A phenylalanine, set within a Cys-Pro-Phe-Cys motif, marks the binding site on the target, NrdH-redoxin from an Acidimicrobiaceae bacterium. The binder is a nanobody of 123 residues, numbered sequentially along the chain and not by an antibody scheme. All structures and binding effects described here are computed, and none has been measured.

Target sequence: MSDAVHVYWRPGCPFCPILRRGLEKRGIATIEHDIWSDEEAAEVVRSFARGNETVPTVVIGDVGFVNPTAGAIEQYLRDHAPNLFLDT

Starting nanobody: QVQLVESGGGLVQAGGSLRLSCAASGFISSITHAGWYRQAPGKEREFVAAIDWDDGDTYYADSVKGRFTISRDNAKNTVYLQMNSLKPEDTAVYYCAVAEGYITGDHGPEEYWGQGTQVTVSS

Here is the predicted structure of the unmutated complex.
Amino acid sequence: MSDAVHVYWRPGCPFCPILRRGLEKRGIATIEHDIWSDEEAAEVVRSFARGNETVPTVVIGDVGFVNPTAGAIEQYLRDHAPNLFLDT
Amino acid sequence: QVQLVESGGGLVQAGGSLRLSCAASGFISSITHAGWYRQAPGKEREFVAAIDWDDGDTYYADSVKGRFTISRDNAKNTVYLQMNSLKPEDTAVYYCAVAEGYITGDHGPEEYWGQGTQVTVSS
């Protein structure tokens, strides 16, 4: 399960809701992490965002996507991990 | 380097309309999202609308659904907020926000905010 799509968010995040909606529309299963209530999640984001806690951040394996669109995530999955879609 | 220039605010009577614009100047290579936020005196900043820069999908606060429309012009790096059927409770400073995204490794996150434009709706 190291191939899961991990979405890092926080309360009040400006663009987190639209990313989550876009991933749902595309059938992409996610594991969501609230970085304000989970310090380990915040540390993950900082490791990909040069020490900043920028969200939304998506992590798949060892690849981090800071402020991605859902379309960019979909394209990455089609190219590298098509098994992570909810439907086929 | 990147500056957001907001325009279109002002004073308007209830029931009226305004169109806000927010143009990103400077070099931006990969806008991913844009949105509008507002803050009334003595209140916390609240979300108004956001748009996905790729596919144009939109998301609105319940308080503005059906009255406000967010749009963007990819060629001009500009985001708009069309505000119709304005109410006195829409009075606030409106802020534009733009996100720039990156894949992997070498990047700091970029989130840009405008200075705000005042919208005042009189009854």
């Amino acid at each position: 399960m190291s191939d899961a799509v991990h979405v890092y968010w926080r309360p009040g995040c400006p663009f987190c809701p639209i990313l989550r909606r876009g991933l749902e529309k595309r059938g992409i299963a996610t594991i969501e992490h609230d970085i304000w209530s989970d310090e380990e999640a915040a540390e993950v984001v900082r490791s990909f965002a040069r020490g900043n806690e920028t969200v939304p951040t998506v992590v798949i394996g060892d690849v981090g996507f800071v402020n991605p669109t859902a379309g960019a995530i979909e394209q990455y999955l089609r190219d590298h991990a098509p098994n992570l879609f909810l439907d086929t | 380097q990147v500056q957001l220039v907001e325009s279109g605010g002002g004073l308007v009577q209830a029931g009226g309309s305004l169109r806000l614009s927010c143009a990103a100047s400077g070099f931006i290579s990969s806008i991913t999202h844009a949105g509008w936020y507002r803050q009334a005196p003595g209140k916390e900043r609240e979300f108004v609308a956001a748009i996905d820069w790729d596919d144009g999908d939109t998301y609105y606060a319940d308080s503005v659904k059906g009255r406000f429309t967010i749009s963007r012009d990819n060629a001009k790096n500009t985001v708009y907020l069309q505000m119709n059927s304005l109410k006195p409770e829409d009075t606030a400073v409106y802020y534009c926000a733009v996100a720039e995204g990156y894949i992997t490794g070498d990047h700091g996150p970029e989130e840009y905010w405008g200075q705000g434009t005042q919208v005042t709706v009189s009854s």

That phenylalanine, target Phe15, initially meets binder His33, Ala50 and Ala99. The binder's CDR2 lies along the helix bearing target Pro17, Ile18, Arg21, Lys25 and Arg26, while CDR3 pairs its backbone with the target strand at Gly64 and Val66. The target loop from Asn67 to Thr69 touches all three CDRs. Each mutant alters the binder and is compared with the baseline, the best design so far.

Against the starting baseline, Tyr59→Val likely ties on predicted binding. At this CDR2 position, valine rests on target Pro17 and Ile18 just as tyrosine does, which suggests that the aromatic ring is dispensable. Among small shifts nearby, binder Ala50 trades target Phe15 for Ile18. The baseline keeps tyrosine.

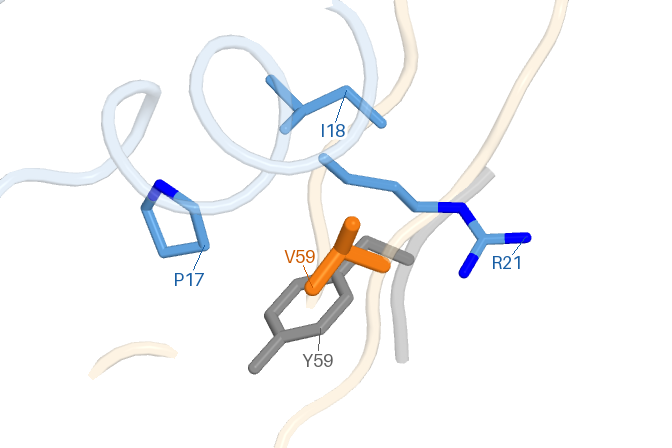
Tyr59→Val beside target Pro17, Ile18 and Arg21, with the old side chain gray, the new one orange and target residues blue. Throughout, dashed lines are the polar contacts of just the one model drawn; the text follows the consensus of the predictions, so the two can differ.

With Tyr59→Leu, the binder is predicted to hold the target more firmly. Leucine keeps target Pro17 and Ile18 and also reaches Arg21, while binder Thr104 gains a hydrogen bond to the backbone of target Gly64. Longer than valine and more pliable than a ring, leucine plausibly fits this helix surface better than either. It enters the baseline.

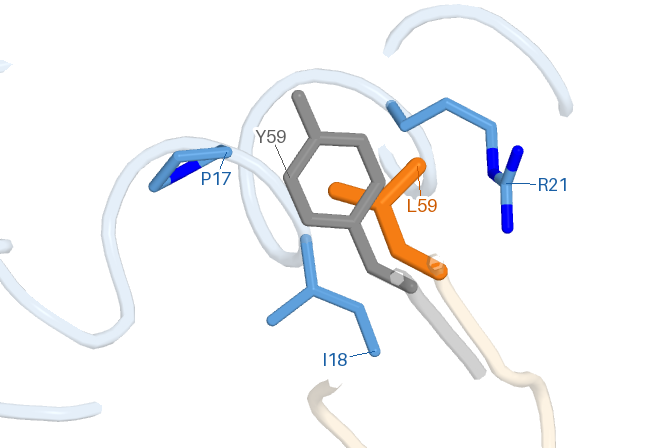
Tyr59→Leu with target Pro17, Ile18 and Arg21.

Asp52→Tyr appears to impair modelled binding severely. The CDR2 aspartate lies against target Thr69, but the mutant cannot be placed reliably on the target, so there are no new contacts to read. One inference is that a large ring has too little room here. Asp52 stays.

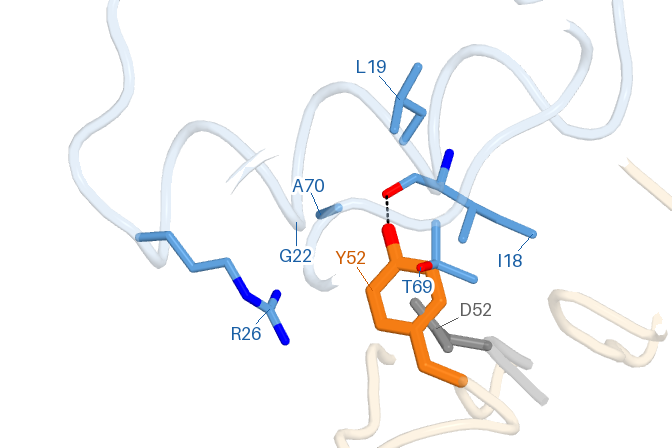
Asp52→Tyr among target Ile18, Leu19, Arg26, Thr69 and Ala70.

In terms of predicted binding, Leu59→Pro is a step backward from the baseline. Proline retains target Ile18 but gives up Pro17 and Arg21, and neighbouring binder Thr58 loses its backbone hydrogen bond to target Arg21. Proline's ring probably both shortens the reach and constrains the local backbone. Leucine is kept.

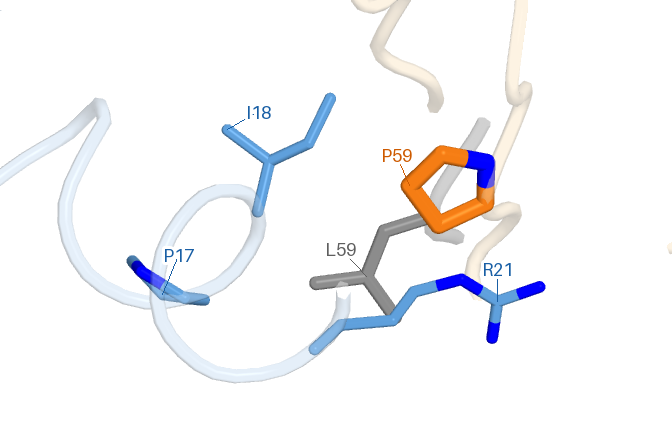
Leu59→Pro next to target Pro17, Ile18 and Arg21.

For Gly35→Gln + Gly101→Phe, the prediction is impaired binding. In the baseline, Gly35 of CDR1 only grazes target Phe15, and Gly101 of CDR3 only grazes target Val66 and Asn67. The mutant yields no trustworthy bound arrangement. Replacing glycine adds bulk and restricts the backbone, which could matter at either position, and neither change is adopted.

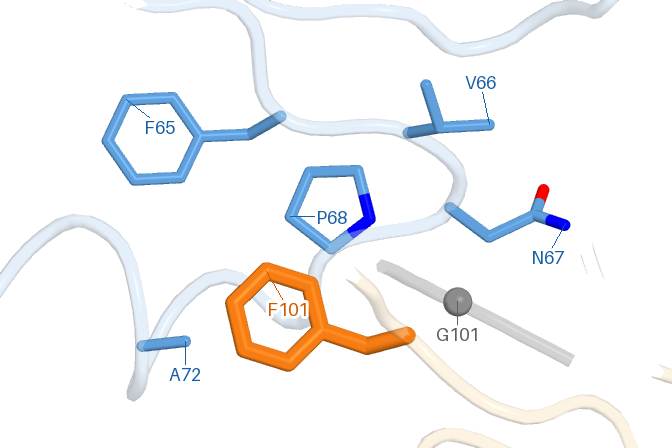
Gly101→Phe with target Phe65, Val66, Asn67, Pro68 and Ala72.

Against the baseline, His33→Tyr + Thr104→Ser likely wins on predicted binding, and by a wide margin. In CDR1, histidine touches target Phe15 and Ile18. Tyrosine keeps these, extends to target Asn67, Pro68 and Thr69, and hydrogen bonds to the Pro68 backbone. In CDR3, serine preserves threonine's contact with target Phe48 and its hydrogen bonds to Gly64, and now also nestles against that glycine. Elsewhere, binder Leu59 gains target Pro14 and binder Ala99 loses target Asn67.

A ring that spans helix and loop, anchored by its hydroxyl, is an attractive explanation, although no mutant separates the two changes. Both are carried forward.

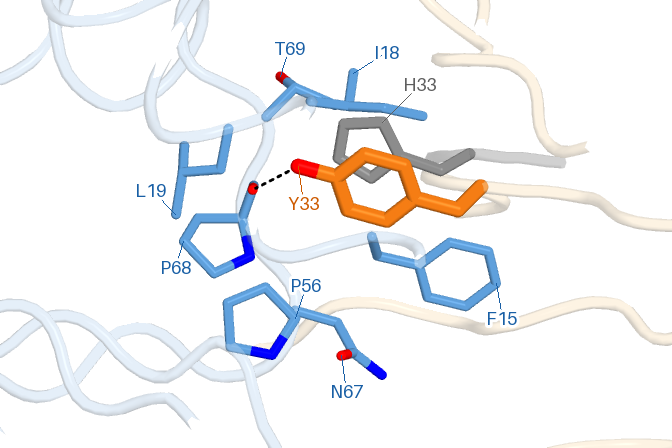
His33→Tyr amid target Phe15, Ile18, Asn67, Pro68 and Thr69.

With Ala99→Val, the binder is expected to grip the target more firmly. Alanine at this CDR3 position reaches only target Phe15, whereas valine touches Asn67 as well. Its extra methyl groups probably fill space beside the phenyl ring, outweighing a lost contact between binder Tyr37 and target Pro14. Val99 joins the baseline.

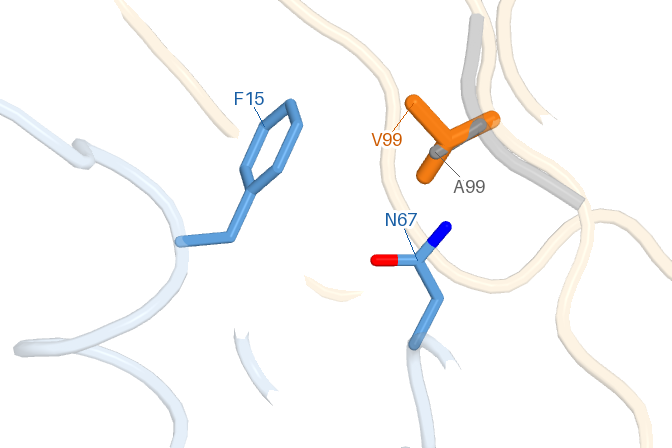
Ala99→Val beside target Phe15 and Asn67.

Gly108→Pro appears to have no effect on computed binding. Neither residue makes lasting contact with the target, so this part of CDR3 seems to accept a stiffer backbone without profiting from it. The baseline retains glycine.

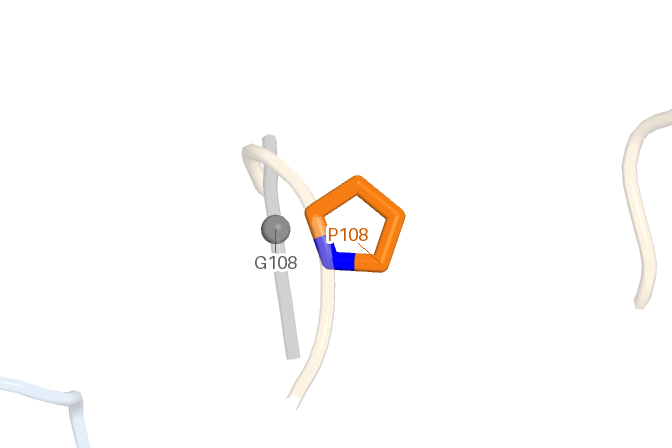
Gly108→Pro, with no target residue near enough to be drawn.

In predicted binding, Ile103→Gln is neither a gain nor a loss. Isoleucine in CDR3 leans on target Phe65, and glutamine keeps that contact while adding Val63. Its methylene groups may stand in for isoleucine along a strand that is held largely through the backbone. Ile103 remains.

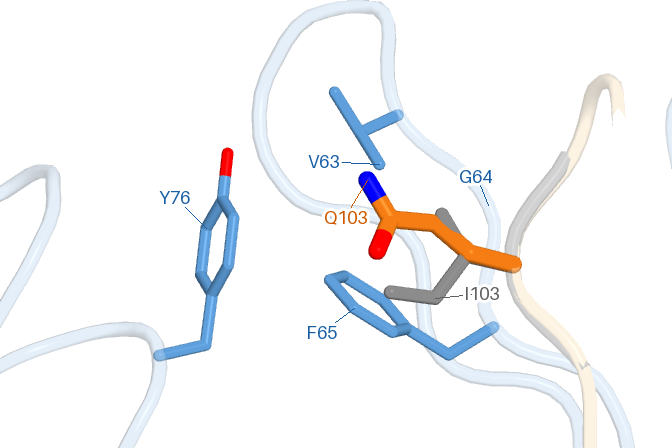
Ile103→Gln near target Val63, Gly64, Phe65 and Tyr76.

The computed result for Asp52→Glu + Asp106→Phe is unaltered binding. Glutamate touches target Ile18 and Thr69, as aspartate now does. In CDR3, position 106 goes from brushing target Arg50 to hydrogen bonding with it through the binder backbone. Target Thr69 gains a hydrogen bond from binder Asp54 but loses contact with binder Tyr33. These shifts may cancel, and neither change is kept.

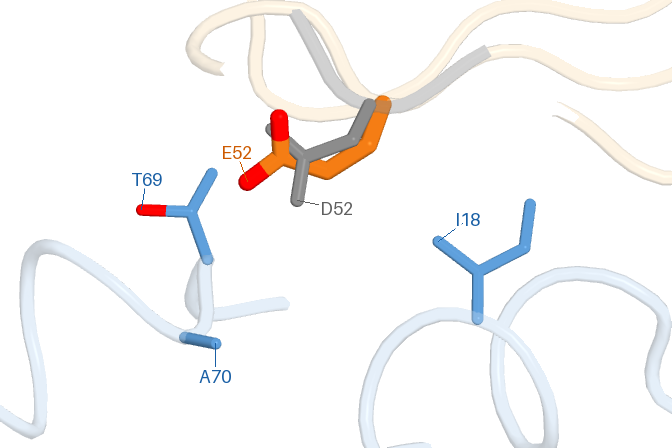
Asp52→Glu with target Ile18, Thr69 and Ala70.

Against the baseline, Tyr33→Trp + Asp52→Ile likely loses heavily on predicted binding. No dependable complex emerges to show what becomes of the old contacts. Tryptophan is bulkier than tyrosine and lacks its hydroxyl for bonding to the backbone of target Pro68, while isoleucine puts a branched, nonpolar group beside target Ile18 and Thr69. Either or both could crowd this shared patch. The baseline stands.

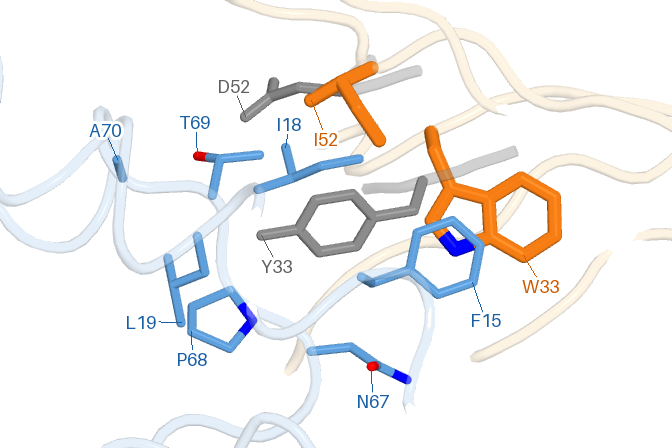
Tyr33→Trp + Asp52→Ile among target Phe15, Ile18, Asn67, Pro68 and Thr69.

With Leu59→Val, the modelled hold on the target is weaker. Leucine at this stage covers target Pro14, Pro17 and Ile18, but valine reaches only Ile18, presumably because it is shorter. This agrees with valine earlier matching tyrosine where leucine surpassed it. Leu59 stays.

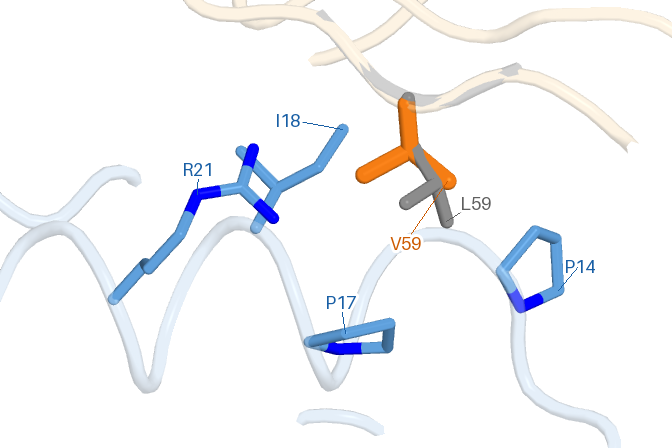
Leu59→Val beside target Pro14, Pro17, Ile18 and Arg21.

Asp55→Ala + Val99→Ile appears to leave predicted binding unchanged. Alanine removes the CDR2 salt bridge to target Arg26, and binder Asp57 also loses its bridge to target Arg21. Isoleucine touches target Phe15 and Asn67, as valine does. The charge pairs may be worth little, as is common near solvent, or isoleucine may offset their loss. Neither change is adopted.

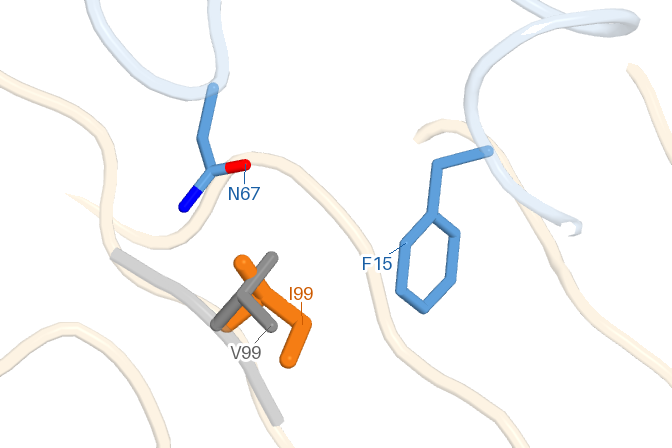
Val99→Ile next to target Phe15 and Asn67.

In terms of computed binding, Asp54→Gln + Tyr102→Phe is level with the baseline. Where the CDR2 aspartate simply rests on target Thr69, glutamine also hydrogen bonds to it and to the backbone of target Ala72, and touches Gly71. Phenylalanine in CDR3 keeps tyrosine's packing and backbone pairing with target Val66, and binder Pro109 picks up target Asn52 and Thr54. The added contacts do not explain the tie, and the baseline is unchanged.

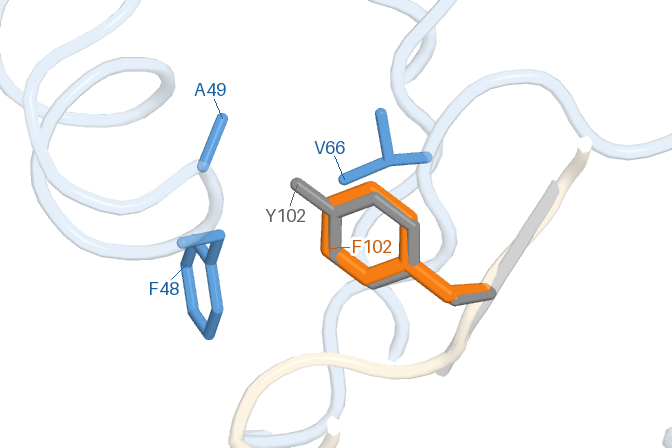
Tyr102→Phe with target Phe48, Ala49 and Val66.

For Leu59→Asn, the prediction is unaltered binding. Asparagine keeps target Pro17 and Ile18 and replaces leucine's packing against Pro14 with a hydrogen bond to its backbone. Binder Tyr37 regains target Pro14 and binder Asp54 bonds to target Thr69, but binder Glu100 loses its backbone bond to target Asn67. Asparagine resembles leucine in length and branching, so shape may matter more here than hydrophobicity. Leucine remains.

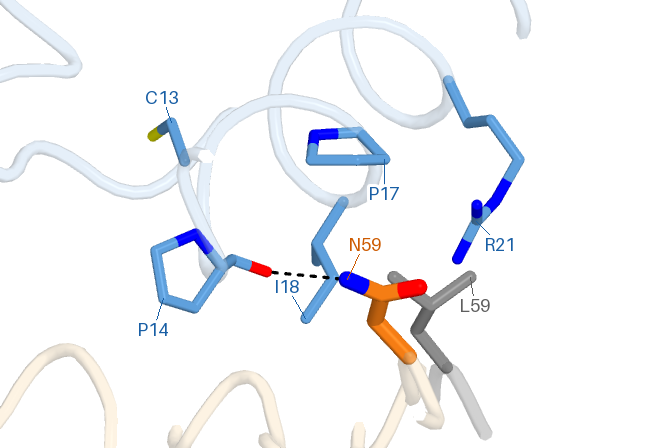
Leu59→Asn near target Cys13, Pro14, Pro17, Ile18 and Arg21.

Against the baseline, Val99→Ser + Glu110→Asp likely loses on modelled binding. Serine still touches target Phe15 and Asn67. In CDR3, Glu110 has no persistent partner, whereas aspartate hydrogen bonds to target Thr54 and, through its backbone, to target Asn67. The contacts alone do not account for the loss. A small polar group may suit the phenyl ring poorly, but the pairing leaves that unproven. Both changes are dropped.

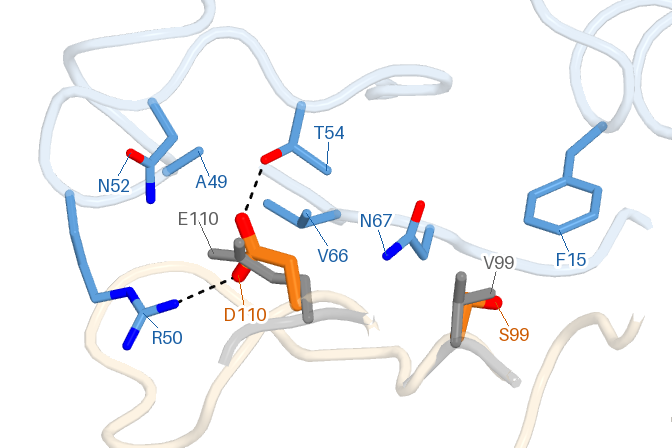
Val99→Ser + Glu110→Asp with target Phe15, Asn52, Thr54, Val66 and Asn67.

With Glu110→Leu, the binder is predicted to hold the target just as firmly. Glutamate makes no stable contact and leucine merely skims target Val66, so the position probably lies too far out for a nonpolar group to help. Glu110 is kept.

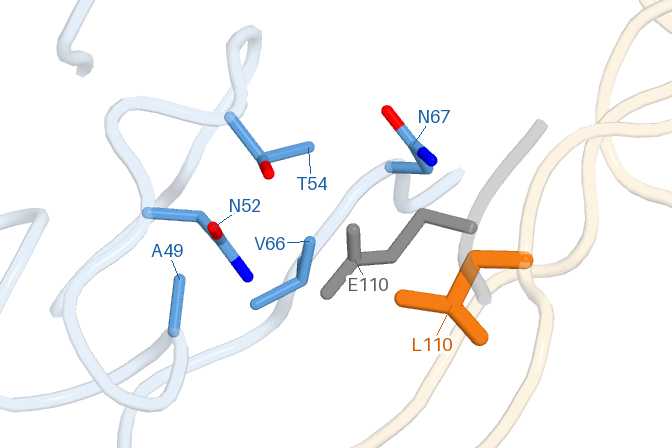
Glu110→Leu near target Ala49, Asn52, Thr54, Val66 and Asn67.

The best design overall carries His33→Tyr + Leu59 in place of Tyr59 + Ala99→Val + Thr104→Ser. It is predicted to bind far better than the starting nanobody, and its interface is modelled with confidence.

Final nanobody: QVQLVESGGGLVQAGGSLRLSCAASGFISSITYAGWYRQAPGKEREFVAAIDWDDGDTLYADSVKGRFTISRDNAKNTVYLQMNSLKPEDTAVYYCAVVEGYISGDHGPEEYWGQGTQVTVSS

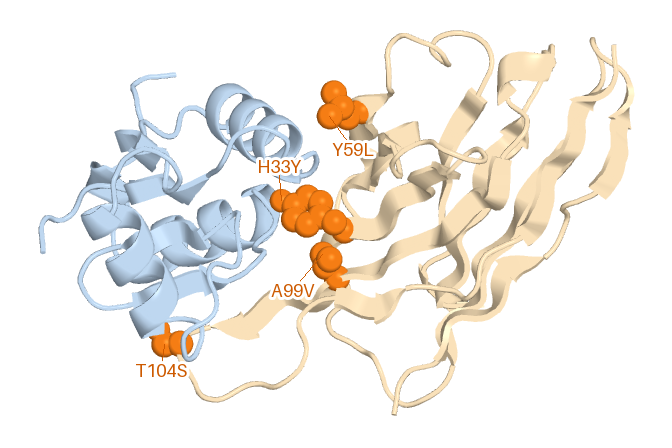
The final complex, with the target pale blue, the binder pale orange and the side chains that differ from the start as orange spheres.

The predictions favor a binder that fits closely around target Phe15 and Ile18. At binder position 33 they favor tyrosine, which covers both and bonds to the backbone of target Pro68, although its large gain comes jointly with Ser104. Position 99 prefers a compact nonpolar side chain against target Phe15 and Asn67: valine improves on alanine, and isoleucine is tolerated in a paired mutant. Position 59 prefers the length and branching of leucine along target Pro14, Pro17 and Ile18, with asparagine an equal alternative.

Around this core, the favored design keeps the backbones of binder Tyr102 and Ser104 paired with target Val66 and Gly64, and an acidic residue at binder position 52. Binder Asp55 and Asp57 face the target's basic helix, though their salt bridges are not shown to be essential, and extra contacts at the rim bring no evident gain.

The predictions argue against tyrosine at binder position 52 and against proline, valine or tyrosine at 59. On the evidence of paired changes only, they also discourage Trp33 with Ile52, Ser99 with Asp110, and larger side chains in place of both Gly35 and Gly101.